Nanobody variants against a prephenate dehydratase domain-containing protein

The target was a prephenate dehydratase domain-containing protein from Halobacteria.

Target sequence: MAKIAYEGPDGTASEEVAAENITDSGKVQGVRIRLEDESFIHLPYTRVYWIRMSEEEGRVDYSSA

Starting nanobody, numbered sequentially rather than by an antibody scheme: EVQLVESGGGLVQAGGSLRLSCAASGFTGRFYIMGWYRQAPGKQRVVVASITNAGYIYYANSVKGRFTISRDNAKNTVYLQMNSLKPEDTAVYYCARIGFLGGKMVLNWGQGTQVTVSS

Backbone model:
Amino acid sequence: MAKIAYEGPDGTASEEVAAENITDSGKVQGVRIRLEDESFIHLPYTRVYWIRMSEEEGRVDYSSA
Amino acid sequence: EVQLVESGGGLVQAGGSLRLSCAASGFTGRFYIMGWYRQAPGKQRVVVASITNAGYIYYANSVKGRFTISRDNAKNTVYLQMNSLKPEDTAVYYCARIGFLGGKMVLNWGQGTQVTVSS
């Protein structure tokens, strides 16, 4: 799961969604979040504060280290 | 191809300072986030600080006031200045980049640099 934080009306807001539900096609400037109810939030780039990817696999990949 | 190369890790005594660097290349797109994650032995890899290409900065609560993330756009390099280091800051620190390719979010990691803080 990924977490995305952005500027909401009362300060920082966030959504936790699967990473494939956060997209940017490049056709409209901004990041789109698809919610579980199939609605969307579209964020101008200047309103995205941070994105945290949850690394459930321990992505350490760790082959080398 | 995205490449992230960290440097600046090492052994330092508590109260000391280190500056990490991450040189990035091979990326595209109008929006991306660069950041630093860390992983202590037996723990999850967690975000420490991040900066968007628009300049928004995030810090984990455990490092606020002690760590500073910054960016040199001309060099495509992100820095983490770590001051007032504590033994609990000991971890492998990874540079990370979140961007979009073909509309889909992608995450790239560097290989990591060890920071060890002795008491």

All structures and effects came from comparing computed models of the complex, and none was measured.

1. The starting binder was mutated from Y to M at position 56 (CDR2) and L to Q at 107 (CDR3). Y56 had touched target T46 and Y49, hydrogen bonding to the T46 backbone, and L107 had rested on target M53. Predicted binding improved, and this variant became the parent sequence. M56 kept the packing without the bond. Q107 touched target M53 and G58 and bonded to the S54 backbone, while binder Y37 and S50 gained bonds to the target backbone. These polar contacts may have supplied the gain.

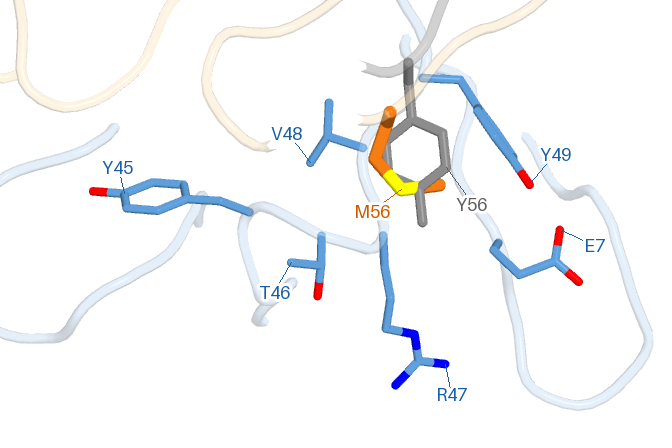
Y to M at position 56 near target T46 and Y49, with the old side chain gray, the new one orange and target residues blue. Dashes in these pictures mark polar contacts in a single prediction; only those that persist from model to model count as bonds in the text.

2. The mutations were S to R at position 50 (CDR2), and F to L at 100 and K to H at 104 (both CDR3). S50 had bonded to the target Y49 backbone, F100 had covered target I22, T23, D24 and V31, and K104 had grazed target D61. Predicted affinity was far lower. No reliable binding pose emerged, perhaps because arginine crowded the target strand or leucine could not replace the ring.

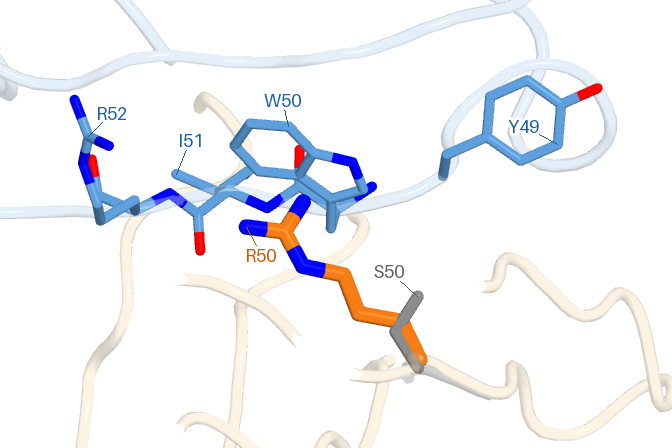
S to R at position 50, drawn on the parent's pose near target Y49 to R52.

3. This variant combined F to R at position 31 (CDR1), Y to R at 58 (CDR2) and I to P at 98 (CDR3). F31 had contacted target V31, Y45 and V48, Y58 target Y49 and W50, and I98 target I51. The set was expected to hurt badly. The binder could not be placed with confidence. Charges on hydrophobic surfaces and a proline constraining CDR3 were both plausible causes.

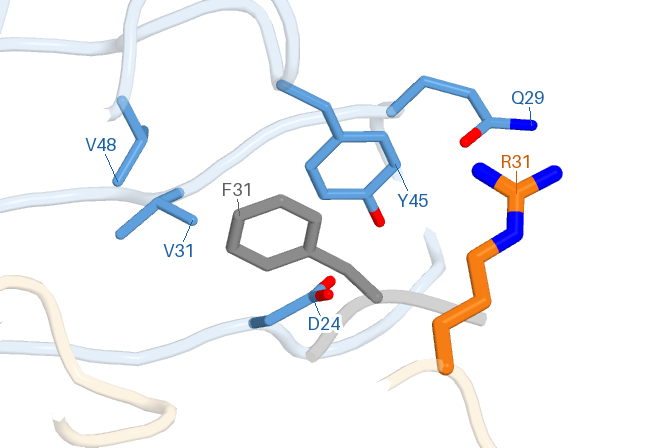
F to R at position 31, drawn on the parent's pose near target V31, Y45 and V48.

4. Next came M to Y at position 56, Y to D at 58 and V to H at 106 (CDR3). M56 had touched target T46 and Y49, Y58 had lain against target Y49 and W50, and V106 had brushed target M53 and G58. Predicted binding was essentially unchanged, so the parent sequence stayed. In a shifted pose, D58 kept target W50 and formed a salt bridge with R52, Y56 touched only target Y49, and H106 had no stable partner. The loss of hydrogen bonds from binder Y37 and S50 may have offset the bridge.

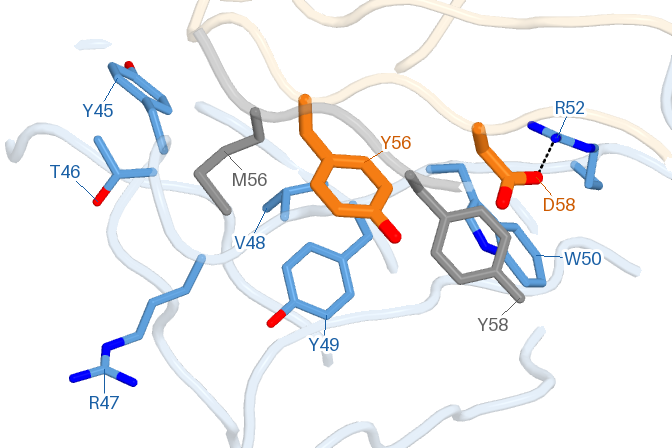
M to Y at position 56 and Y to D at 58, near target Y49, W50 and R52.

5. The binder received I to Q at position 33 (CDR1), M to Y at 56 and M to L at 105 (CDR3). I33 had contacted target W50 and I51, M56 target T46 and Y49, and M105 target A19, I22, I51 and M53. Predicted affinity was higher, and all three mutations entered the parent sequence. Q33 kept target W50 and bonded to the I51 backbone, which binder Y37 released. Y56 regained its bond to target T46, L105 lost target A19, and binder framework R45 formed a salt bridge with target E55. The new polar contacts probably outweighed the losses, though no mutation was isolated.

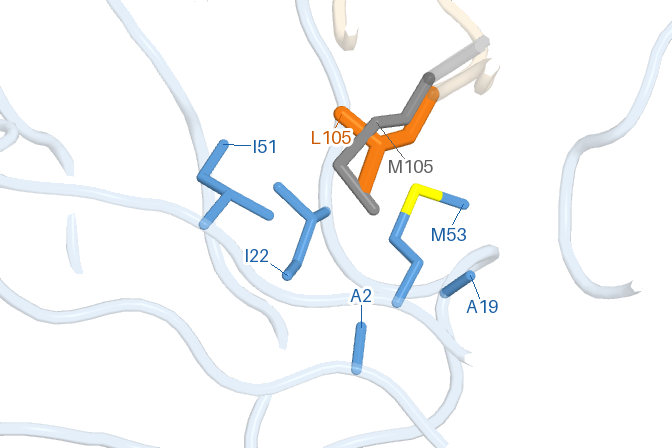
M to L at position 105, near target A19, I22, I51 and M53.

6. The mutations were Y to F at position 56, V to I at 106 and N to D at 108 (CDR3). Y56 had bonded to target T46 and touched V48 and Y49, while V106 had skimmed target M53 and G58, and N108 target V60. Predicted affinity held about level, and the parent sequence was kept. F56 retained target T46 and Y49 without the bond, I106 reached target V60, and D108 stayed peripheral. The hydroxyl at 56 seemed dispensable, unless new packing masked its loss.

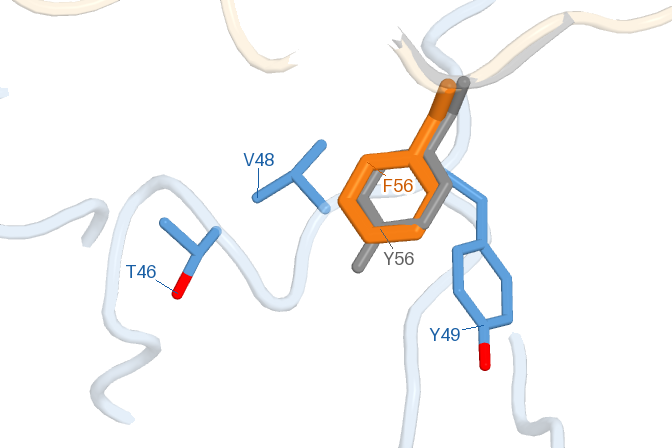
Y to F at position 56, near target T46, V48 and Y49.

7. This variant carried Y to D at position 58, F to Y at 100 and G to R at 103 (CDR3). Y58 had rested on target W50, F100 had covered target I22 to D24 and V31, and G103 had shared a backbone hydrogen bond with target D24. Predicted binding was sharply reduced, with no dependable pose. Since D58 had been tolerated in variant 4, the CDR3 mutations were the likelier cause.

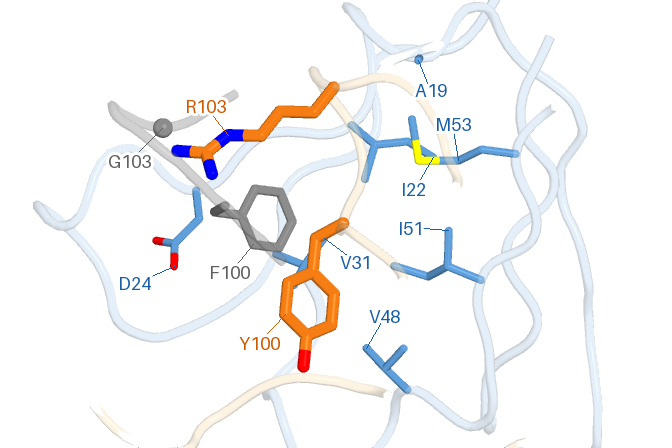
F to Y at position 100 and G to R at 103, drawn on the parent's pose near target I22, D24 and V31.

8. R to V at position 30 (CDR1) was combined with G to A at 103 and Q to R at 107. R30 had formed a salt bridge with target D24 and a hydrogen bond with Y45. G103 had also bonded to target D24, and Q107 had touched target M53 and bonded to the S54 and G58 backbones. The combination was expected to reduce affinity greatly. No convincing complex formed, possibly because the hold on target D24 was disturbed from both loops.

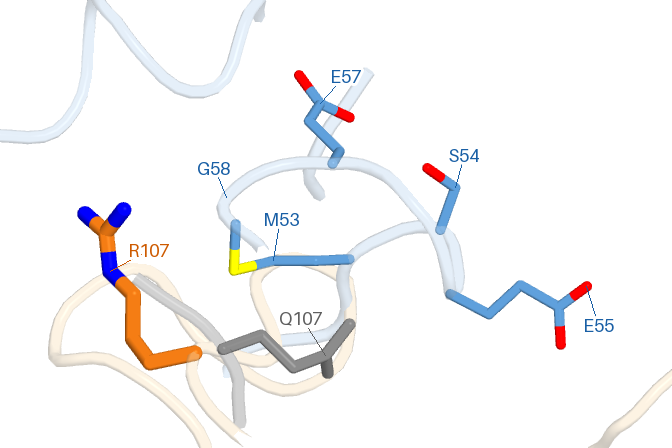
Q to R at position 107, drawn on the parent's pose near target M53, S54 and G58.

9. The binder was changed from Q to I at position 33, T to N at 52 (CDR2) and I to N at 98. Q33 had engaged target W50 and the I51 backbone, T52 had grazed target V48 and Y49, and I98 had contacted target I51 and M53. Predicted affinity was much lower. The pose moved, and although N52 bonded to the target Y45 and V48 backbones, I33 made no hydrogen bond and N98 lost target M53. A polar amide at 98 may have suited that hydrophobic patch poorly.

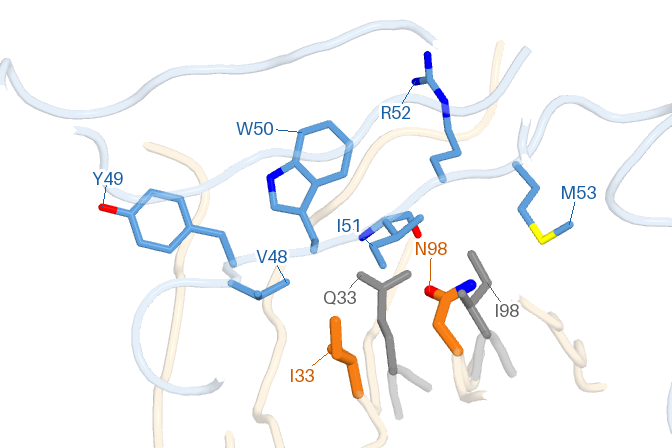
Q to I at position 33 and I to N at 98, near target W50, I51 and M53.

10. Here the mutations were Q to I at position 33, Y to E at 58 and Q to M at 107. Y58 had touched target W50, and the glutamines had bonded to the target backbone, Q33 at I51 and Q107 at S54 and G58. Predicted binding was reduced. The binder shifted, and all three new residues packed against the target without hydrogen bonds, suggesting that packing alone did not replace the glutamines' anchoring.

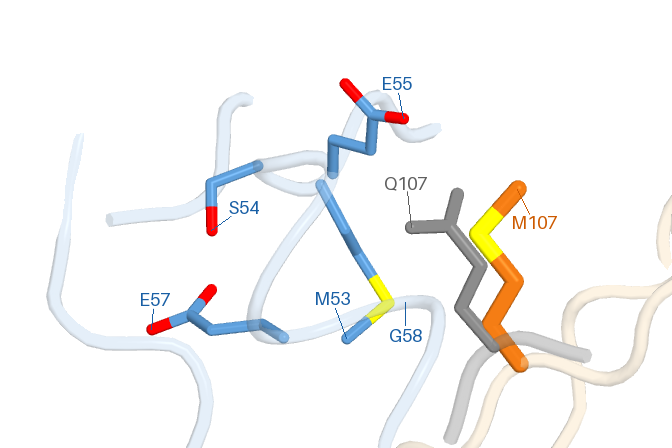
Q to M at position 107, near target M53, S54 and G58.

11. This variant had R to T at position 30, Y to W at 58 and F to Y at 100. R30 had held target D24 and Y45, Y58 target W50, and F100 target I22 to D24 and V31. These mutations were expected to hurt. W58 kept its partner, but T30 only brushed target Y45, Y100 retained only target D24, and binder G103 lost its backbone bond. The added hydroxyl may have displaced CDR3, compounding the loss of the salt bridge.

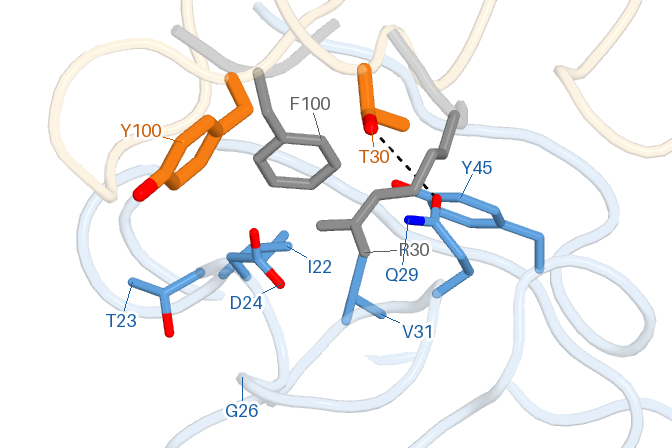
F to Y at position 100 and R to T at 30, near target I22, D24, V31 and Y45.

12. F to I at position 31 came with Y to D at 58 and N to S at 108. F31 had lain against target Y45, V48 and I51, Y58 had touched target W50, and N108 had skimmed target V60. Predicted affinity was lower. I31 made no lasting contact, though binder Y32 picked up target Y45 and V48. D58 again paired with target R52 and S108 remained marginal, leaving the missing ring at 31 as the likeliest cause.

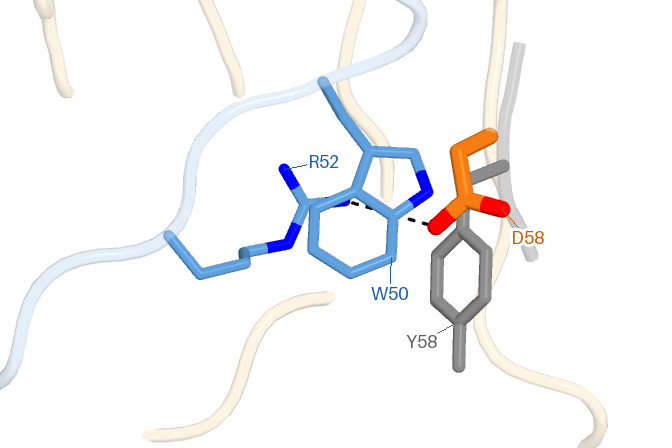
Y to D at position 58, near target W50 and R52.

13. CDR3 was mutated from F to T at position 100 and L to N at 105. F100 had covered target I22 to D24 and V31, and L105 target I22, I51 and M53. Predicted binding was severely reduced. No trustworthy pose remained, probably because small polar side chains could not cover the hydrophobic surface around target I22.

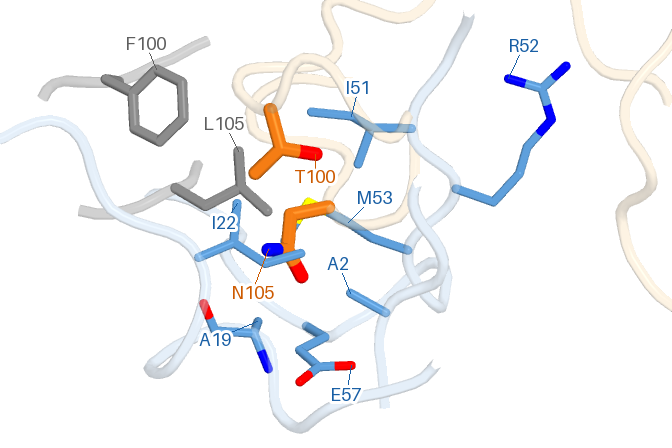
F to T at position 100 and L to N at 105, drawn on the parent's pose near target I22, I51 and M53.

14. The mutations were Y to T at position 56, F to Y at 100 and L to I at 105. Y56 had contacted target T46, V48 and Y49, while F100 and L105 had shared the patch around target I22. The set was expected to reduce affinity steeply. The binder's placement was uncertain. Y100 was a suspect after variant 11, but the beta-branched residues at 56 and 105 could also have fitted poorly.

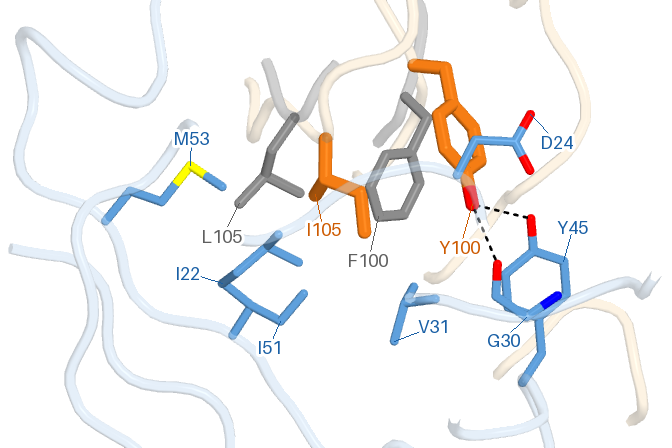
L to I at position 105 and F to Y at 100, near target I22, D24, I51 and M53.

15. Y to K at position 58 was paired with F to I at 100. Y58 had rested on target W50, and F100 on target I22 to D24 and V31. Predicted affinity was far lower. K58 still touched target W50, but I100 lost target I22 and V31, and binder S50, Q107 and W109 lost hydrogen bonds. Isoleucine probably lacked the ring's reach, and lysine may have been repelled by target R52.

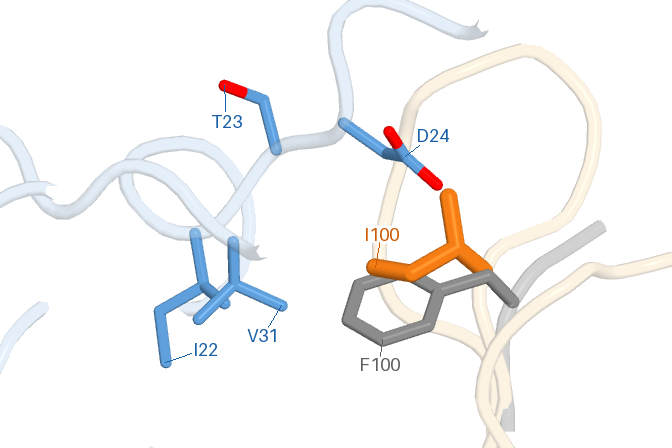
F to I at position 100, near target I22, T23, D24 and V31.

16. This variant combined A to H at position 54 (CDR2), Y to S at 56 and L to M at 105. A54 had lacked a stable partner, Y56 had engaged target T46, V48 and Y49, and L105 target I22, I51 and M53. The set was expected to enhance affinity and entered the parent sequence. H54 lay against target Y45 and T46, S56 bonded to the target V48 backbone while keeping Y49, and M105 regained target A19. Broader packing apparently outweighed the loss of the binder's R45 salt bridge and Q107 hydrogen bonds.

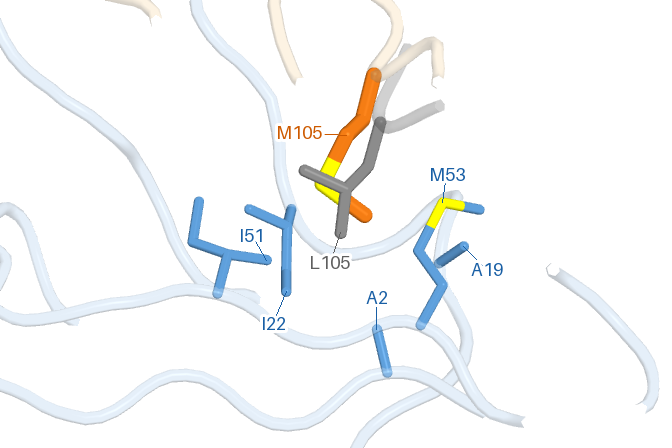
L to M at position 105, near target A19, I22, I51 and M53.

17. The binder received R to A at position 30 and G to K at 103. Both old residues had engaged target D24, and R30 had also held target Y45. Predicted binding was greatly reduced. As in variant 8, no reliable pose was found, again suggesting a need for the arginine, the flexible glycine or both.

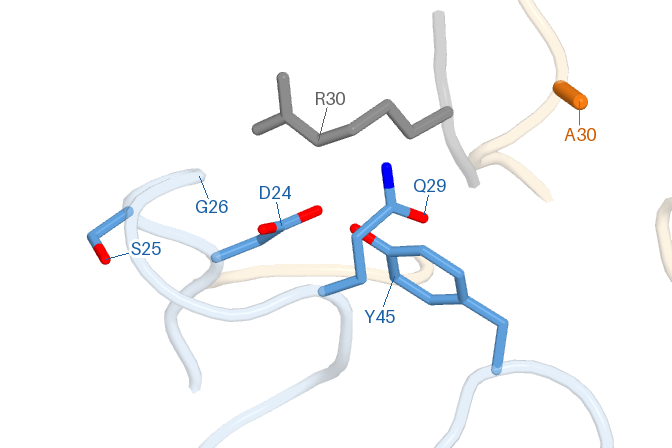
R to A at position 30, drawn on the parent's pose near target D24 and Y45.

Variant 16 was the best overall, with predicted binding much improved over the start. It carried I to Q at position 33, A to H at 54, Y to S at 56 and L to Q at 107.

Final sequence: EVQLVESGGGLVQAGGSLRLSCAASGFTGRFYQMGWYRQAPGKQRVVVASITNHGSIYYANSVKGRFTISRDNAKNTVYLQMNSLKPEDTAVYYCARIGFLGGKMVQNWGQGTQVTVSS

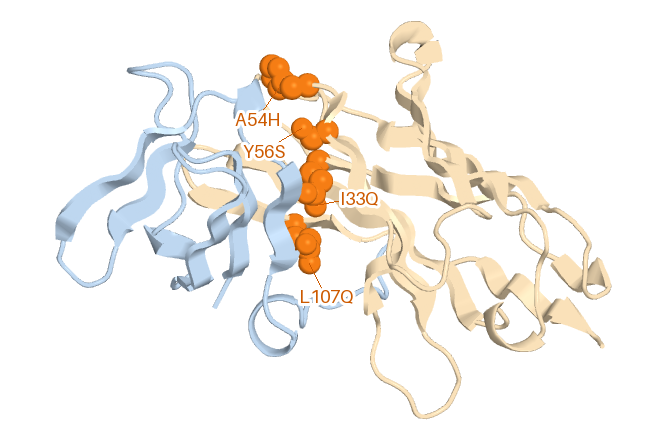
The final complex, with the target pale blue, the binder pale orange and side chains that differ from the start as orange spheres.

The predictions favored a hydrophobic binder core: F100 over target I22 to D24 and V31, F31 against target Y45, V48 and I51, I98 on target I51 and M53, and methionine or leucine at 105 beside target I22. They also favored keeping binder R30 and G103 to hold target D24. Along the target strand, the best design placed glutamine at 33 to bond to the backbone, tyrosine at 58 on target W50 and glutamine at 107 on target M53. Histidine at 54 added packing, and position 56 accepted several side chains that kept contact with target Y49.

The predictions disfavored every tested replacement of binder R30, F31, I98, F100 or G103, along with positive charge at 58 and asparagine at 105. Because mutations always came in groups, these preferences for single positions remained inferences.